A tyrosine sits on one strand of the target, a PAS domain-containing protein from Rhodospirillales, offering a binder both an aromatic ring to lean on and a hydroxyl to hydrogen-bond with. An 86-residue minibinder was modelled against the surface around it.

Target sequence: MPPSEFGSDGDQSSPDLGFVQSPKIKRIFDFWISLRGDRPFPAWTDVKLMDLYDVAPFLAVVDVEHENGAPRFRYRFCGTALVEARDQLVPADPTGRYIDEVVWPFDPAPLVGACSKAFGWRKPAFLAAGEVNESAYHLHERGFFPLGPDDGTVSHILICVDEVRAT

Starting binder: MKLKIKFTVEKKDLPLGKYNLRFEMIDESDPDDPIYYQPVDFTIKKEFEEKLEERIEEIKEILIELIRKGKIDKVLPDGSIKIRKV

Predicted complex (target, then binder):
């Protein structure tokens, strides 16, 4: 049987992101853990972005929609720092667009894949992805935090993006 | 540490003309209990393709250092990310 893309069992680990470098991602992880309590994940309606104003510019939220039996991810909110990083693209603000329809300076497949993993695992997923331009190496770390109603479906994904300088 | 790094090169038909490099890392220090790490993708613009081999080797060195520092997540057999205790 191929490895499941679902995080079917979390009993091997405790919440601890010692290996994740981003303070923003660690902050969102702690928030997500605290908010969910005994549920597999918090509801989207439990998330108050005003409580996260210090990191909100680096956050995004996508709606999980279903197309042909598979999830598809559409931006509901994109933080101002993430929009500013896209200021040379049209549109810079991806709100209302699907991740796979947005113009990216990099291959978006790993980003869509991480969203799919968070959806299917019903647990946080993390992505380290880099970009090489001229003489610089940039590594970004992203956290993907599932949200949904009490019936166990994932309806939204909260995304936190931070740059981890590779050099 | 006995780290093996495999990479895949894919030319992507993207608006800016790019290569996507995927690096998969496995620590085989204990052959009975290998450690799998989260794959890392790097995107290289097409105009830098003449230095592709050099870029790949530089990225490998960066990834080795990040793994030694514990900065790249381990992957569980079911594909989820292992979260360590404090």
């Amino acid at each position: 049987m191929p490895p499941s893309e679902f995080g079917s069992d979390g009993d091997q680990s405790s919440p601890d992101l010692g290996f994740v470098q981003s303070p923003k991602i660690k902050r969102i992880f702690d928030f997500w853990i605290s908010l969910r309590g005994d549920r597999p994940f918090p509801a989207w309606t439990d998330v108050k972005l005003m409580d996260l104003y210090d990191v909100a510019p680096f956050l995004a939220v996508v709606d999980v929609e279903h197309e042909n039996g598979a999830p598809r991810f559409r931006y509901r909110f994109c933080g101002t720092a993430l929009v500013e990083a896209r200021d040379q693209l049209v549109p810079a603000d991806p709100t209302g667009r699907y991740i796979d329809e947005v113009v990216w300076p990099f291959d978006p497949a790993p980003l869509v894949g991480a969203c799919s993993k968070a959806f299917g695992w019903r647990k946080p997923a993390f992505l380290a992805a880099g970009e090489v331009n001229e003489s610089a190496y940039h590594l970004h770390e992203r956290g993907f935090f599932p949200l949904g109603p009490d019936d166990g479906t994932v309806s939204h994904i909260l995304i936190c993006v931070d740059e981890v300088r590779a050099t | 540490m006995k780290l093996k790094i495999k990479f895949t090169v894919e030319k992507k038909d993207l608006p800016l003309g790019k290569y996507n490099l995927r690096f998969e890392m496995i620590d085989e220090s204990d052959p009975d209990d290998p450690i799998y790490y989260q794959p890392v993708d790097f995107t290289i613009k097409k105009e830098f393709e003449e230095k592709l081999e050099e870029r790949i080797e530089e990225i490998k060195e960066i990834l080795i250092e990040l793994i030694r520092k514990g900065k790249i997540d381990k992957v569980l057999p079911d594909g989820s990310i292992k979260i360590r205790k404090v």

In the starting model, the binder's first helix met that tyrosine, Y137, while its third strand paired with the backbone of target G130 and V132. Its first two strands reached the target loop from P105 to D107, and its tail lay against target L17, F19 and F29.

Each mutant was made from the best design so far, called the parent sequence, and compared with it. All the structures and effects described here were predicted by computation, not measured.

## R55V/G79K/I83M

The R55V/G79K/I83M mutant was expected to bind the target more weakly than the parent sequence. In the binder's helix, R55 had touched target V132 and hydrogen-bonded to Y137 and the E134 backbone, bonds a valine side chain cannot make. Binder I83 had rested on target L17 and F29, while G79 had no lasting contact. The mutant could not be placed reliably, and no single substitution could be blamed.

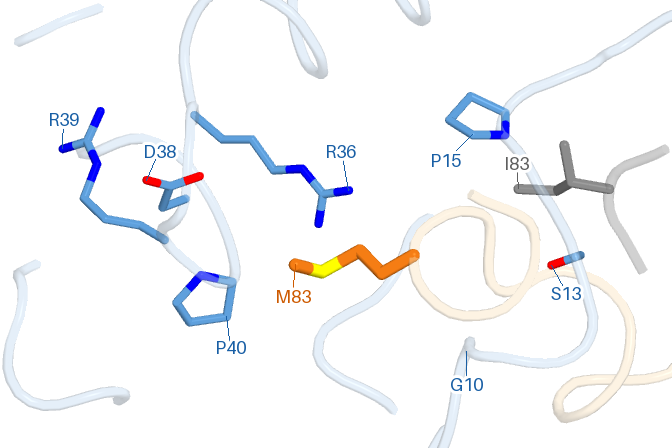
I83M overlaid on the parent's pose, with the old side chain gray, the new one orange and target residues, including S13, P15 and R36, blue. Throughout, dashed lines are the polar contacts of just the one model drawn; the description keeps to bonds found in a majority of the models.

## I62N

The I62N substitution hurt predicted binding. I62, in the binder's helix, had packed against target Y137, and with asparagine there the model found no dependable arrangement. Asparagine is similar in size but polar, so it was probably a poorer partner for the aromatic ring.

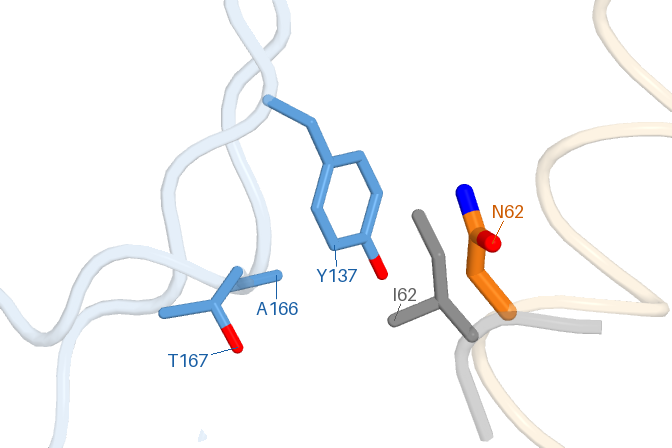
I62N beside target Y137, A166 and T167.

## N20H/Q38M/R55V

According to the prediction, N20H/Q38M/R55V made the binder worse at holding the target. Binder N20 had lain against target D107, and binder Q38 had only grazed the target strand from F126 to A128. The mutant's placement was uncertain. Losing R55's hydrogen bonds was again a plausible cost, though that substitution was not tested alone.

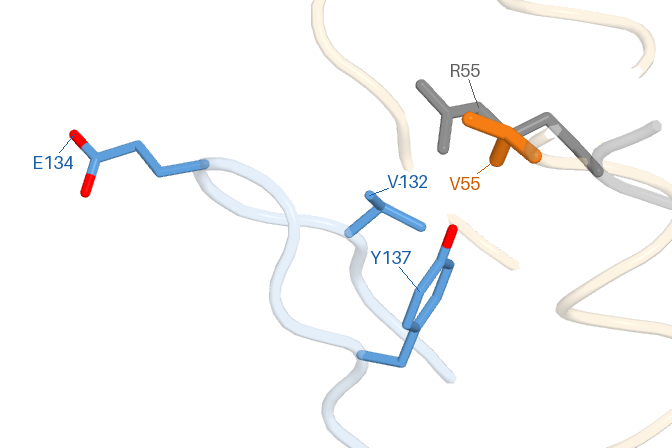
R55V with target V132, E134 and Y137.

## T43N

Following T43N, the binder was predicted to bind more weakly. T43, on its third strand, had made backbone hydrogen bonds to target G130 and V132 and leaned on F106. No clear binding position emerged for the mutant. Threonine branches close to the backbone and favors strands more than asparagine does, so the swap may have unsettled the pairing.

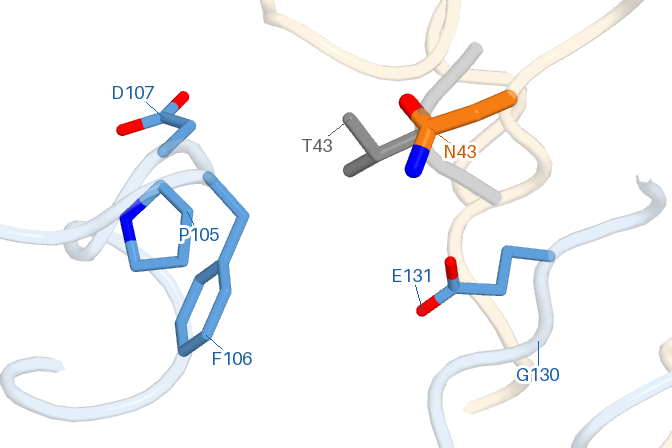
T43N among target F106, D107, G130 and E131.

## I83S

The I83S mutant was expected to bind far more tightly, and it became the parent sequence. Serine gave up the isoleucine's contacts with target L17 and F29, and the binder shifted. Its R22 gained a salt bridge to target D107 and its L66 reached target L139, although its D41 also came near the like-charged D107. Binder K12 stopped packing against D107, and binder K18 lost its hydrogen bond to target P105. A small polar residue in the tail may have freed the binder to settle better overall.

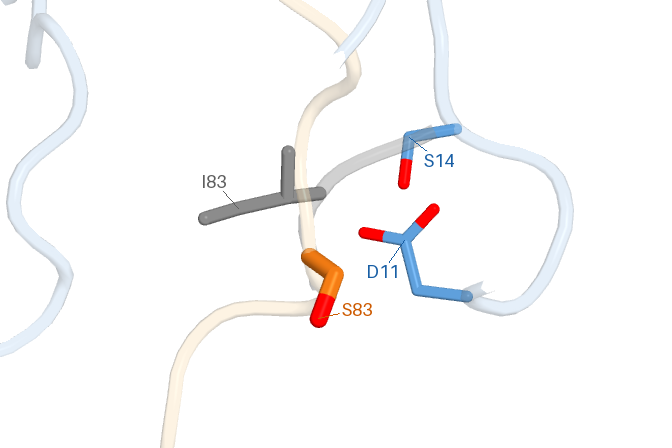
I83S near target D11 and S14, with the old binder overlaid on the new pose.

## L14H/K85E

The L14H/K85E pair badly hurt computed binding. L14, on the binder's first strand, had covered target F106 and D107, whereas binder K85 had only brushed target G7, D11 and Q12. The mutant had no trustworthy placement. Histidine may have spoiled a hydrophobic contact, or glutamate may have been repelled by D11, but the two effects could not be separated.

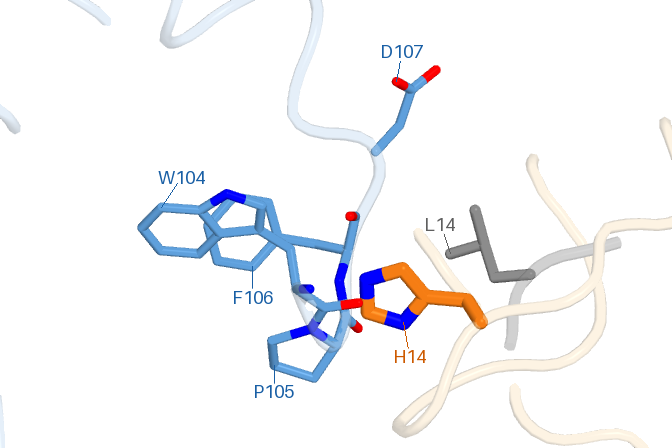
L14H overlaid on the parent's pose, beside target W104, P105, F106 and D107.

## K85L

According to the prediction, K85L made the binder better at holding the target, and it was carried forward. Where lysine had skimmed the target's N-terminal stretch, leucine nestled against target P15, F29 and F126. Covering these nonpolar side chains probably outweighed the loss of a contact between binder I62 and target T167.

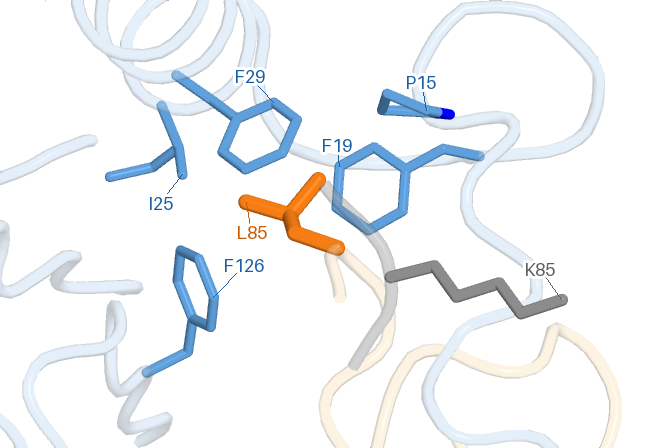
K85L with target P15, F29 and F126, the old binder overlaid on the new pose.

## S83M

Following S83M, the modelled binder bound far more weakly. Neither serine nor methionine held a steady contact from this tail position, but the binder shifted and its L66 left target L139. Together with I83S, this suggested that a larger, greasy residue here affected how the whole binder sat.

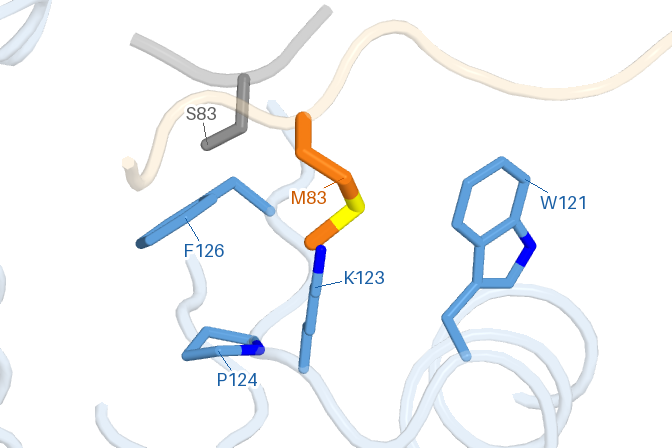
S83M near target W121, K123, P124 and F126.

## K71A

The K71A mutant was expected to bind much more weakly than the parent sequence. Binder K71, in a loop, had touched target Q21 in the starting design but had no consistent partner in this parent. The mutant could not be positioned with confidence, and the contacts did not explain the loss.

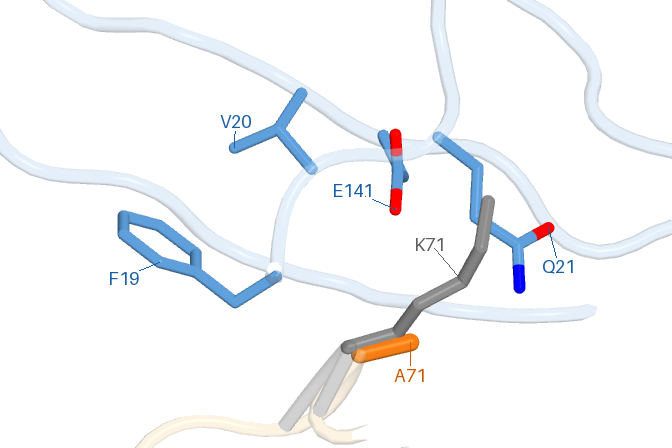
K71A near target F19, V20, Q21 and E141.

## L85I

The L85I substitution sharply hurt predicted binding. Binder L85 had fitted against target P15, F29 and F126, while the isoleucine version yielded no reliable complex. The two residues are the same size and both hydrophobic, so the cause may have been shape, since isoleucine branches nearer the backbone.

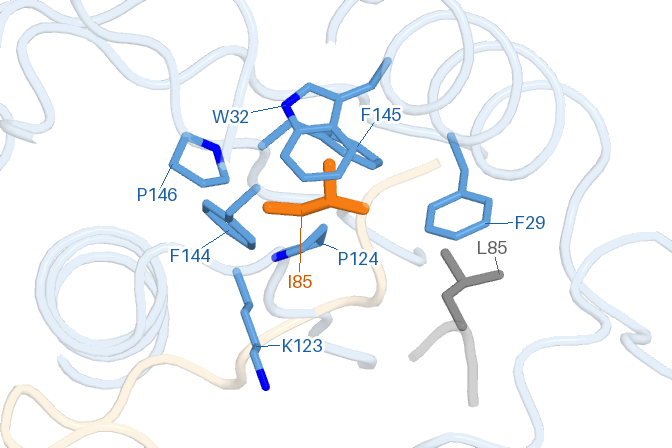
L85I overlaid on the parent's pose, with target F29, W32, K123 and P124.

## F42W/R84W

In the prediction, F42W/R84W improved the binder's hold, and both substitutions joined the parent sequence. On the pairing strand, F42 had touched target G130, E131 and L139; the larger tryptophan kept G130 and E131 and traded L139 for V132 and Y137. In the tail, R84 had rested on target F19, whereas W84 spread over P15, F29, K123 and P124.

Elsewhere, binder D73 reached target F19 and binder K71 hydrogen-bonded to the target's G18 backbone. Less favorably, binder L66 left target L139, and binder E47 neared the like-charged target E134. Either broad ring could have supplied the gain.

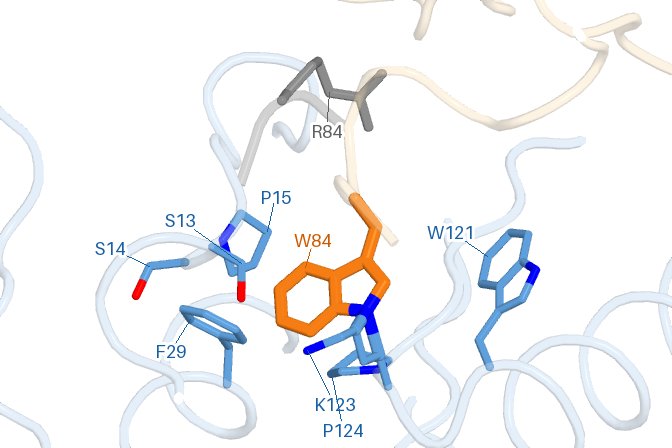
R84W with target P15, F29, K123 and P124, the old binder overlaid on the new pose.

## N20E

Following N20E, predicted binding was far weaker. Binder N20, on the second strand, had sat against target D107, and the mutant found no convincing position. Glutamate would put a negative charge beside that aspartate, making repulsion the likely explanation.

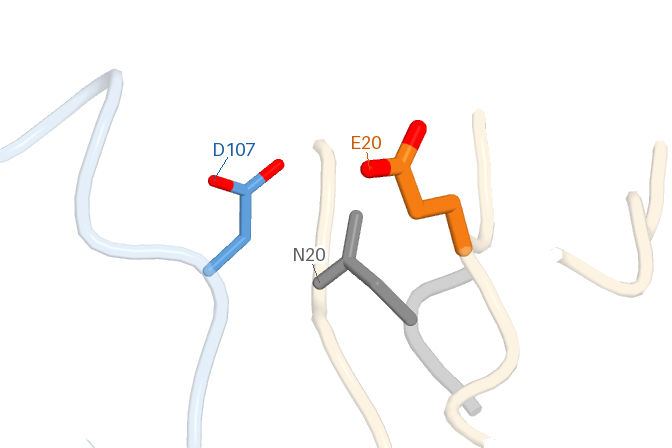
N20E overlaid on the parent's pose, next to target D107.

## W42F/L85K

The W42F/L85K mutant was expected to bind more weakly than the parent sequence. Binder W42 had spanned target G130, E131, V132 and Y137, but phenylalanine kept only G130. Binder L85 by now merely grazed target K123, and lysine found no steady partner. Binder W84 also slipped off target P15 and P124, while binder L16 and K71 gained packing with target L89 and G18, respectively. The smaller ring looked the likelier cause, though it was not isolated.

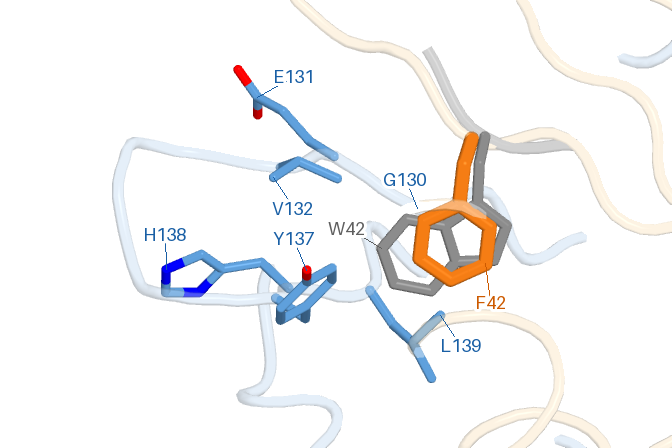
W42F among target G130, E131, V132 and Y137.

## F48A/S83E

The F48A/S83E pair greatly hurt modelled binding. F48, in a binder loop, had covered target V132 and E134, contacts that alanine lost. Binder S83 had lightly touched target P15, D16 and F19, whereas glutamate lay against W121, with the binder in a different pose altogether. Removing the ring, enlarging residue 83, or both may have displaced it.

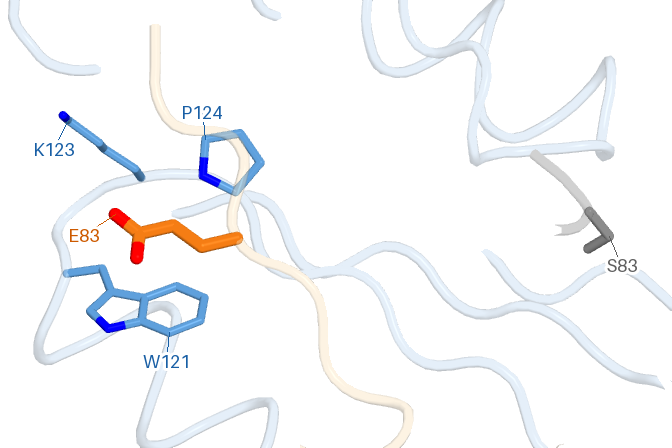
S83E near target W121, K123 and P124, with the old binder overlaid on the new pose.

## L85R

According to the prediction, L85R left the binder much worse at holding the target. The tail leucine had made only glancing contact with target K123, and the mutant's position was unresolved. Arginine might have been repelled by that lysine, but so faint a contact did not readily explain so large a loss.

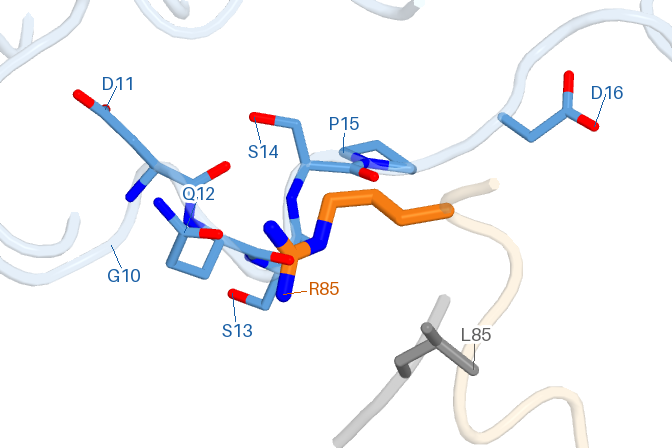
L85R overlaid on the parent's pose, beside the target stretch from G10 to D16.

## D41S

Following D41S, the binder was computed to bind far more weakly. Binder D41, on the pairing strand, had sat near target D107, so removing its charge might have seemed helpful. Serine kept the backbone hydrogen bond to target G130, but the binder shifted: its L14 and N20 came away from D107, and its L16 from target P105. Those losses apparently outweighed any relief from repulsion.

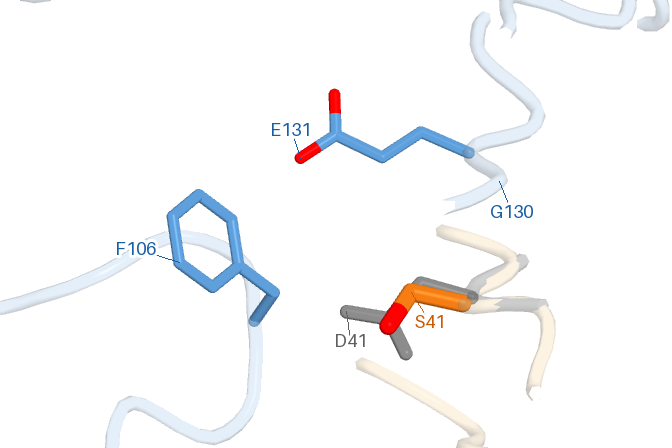
D41S with target F106, G130 and E131, the old binder overlaid on the new pose.

## W84K

The W84K mutant was expected to bind much less tightly than the parent sequence. The tail tryptophan had lain across target P15, F29, K123 and P124, and without it the model gave no reliable placement. A thin, charged lysine was probably unable to replace a broad ring on this largely nonpolar patch.

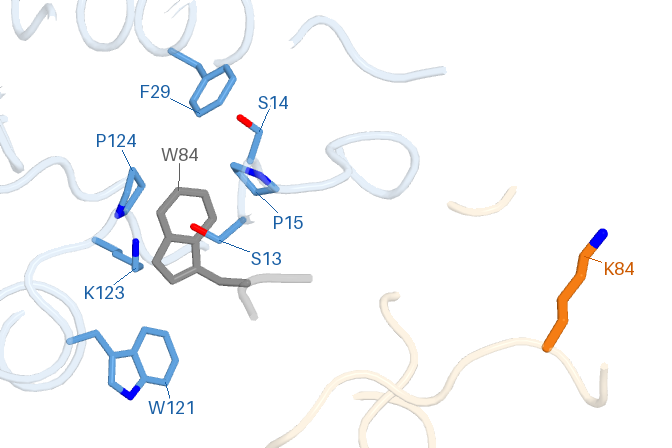
W84K overlaid on the parent's pose, with target P15, F29, K123 and P124.

## D73A/I81L/L85K

The D73A/I81L/L85K combination helped predicted binding, and all three substitutions were kept. On the binder's fifth strand, I81 had lacked a steady contact, but leucine reached target F19 and F126. Binder A73 stayed against F19 without the aspartate's charge, while K85 gave up the leucine's light touch on target K123.

Binder R55 gained packing on target Y137, and binder S83 hydrogen-bonded to target D16. In exchange, binder W84 left target P15, K123 and P124, and binder K71 approached the like-charged target K26. Better nonpolar cover for F19 was a plausible reason for the gain, though no substitution could be credited alone.

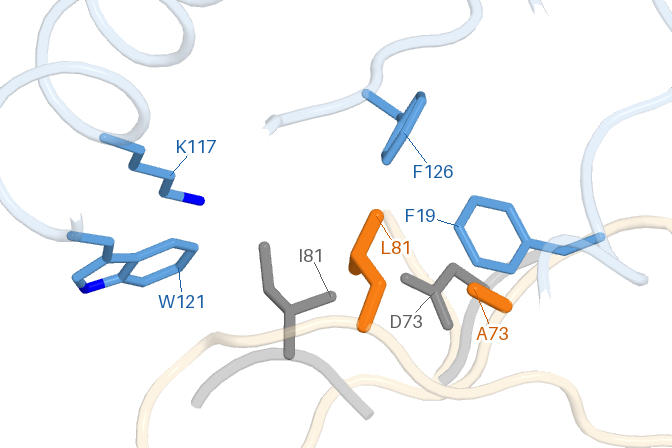
I81L and D73A with target F19, K117, W121 and F126.

## What the target wanted

That mutant was the best design overall, with far better predicted binding than the start. It carried F42W/D73A/I81L/I83S/R84W, and position 85 had returned to lysine.

Final binder: MKLKIKFTVEKKDLPLGKYNLRFEMIDESDPDDPIYYQPVDWTIKKEFEEKLEERIEEIKEILIELIRKGKIAKVLPDGSLKSWKV

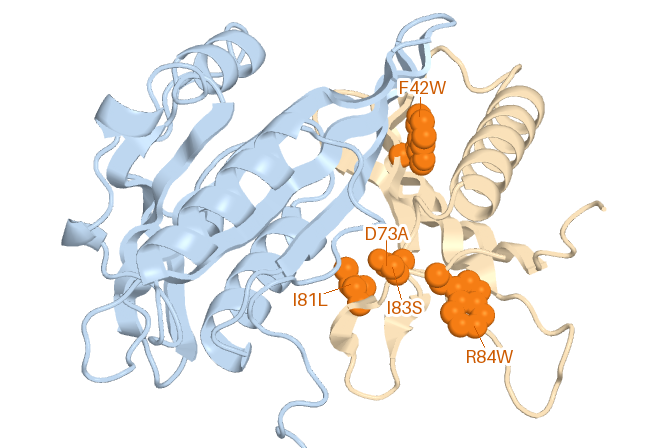
The whole final complex, with the target pale blue, the binder pale orange and side chains that differ from the start as orange spheres.

The predictions favored a binder strand paired with target G130 and V132, carrying aspartate at 41, a large aromatic at 42 and strand-friendly threonine at 43. Beside it, they favored surrounding target Y137 with hydrophobic side chains such as binder I62, while binder R55 and E58 supplied hydrogen bonds. Target D107 was met by the binder's positive K12 and R22, nonpolar L14 and neutral N20.

Toward the binder's tail, the preferred combination was a small serine at 83, tryptophan at 84, and nonpolar residues at 73 and 81 against target F19. Position 85 depended on context: leucine helped when it reached a hydrophobic patch, but the best design did without it.

The predictions disfavored a negative charge at binder position 20, asparagine at 43 or 62, larger residues at 83, lysine at 84, and isoleucine or arginine at 85. They also argued against trimming binder D41 or K71, whose predicted importance was greater than their own contacts suggested.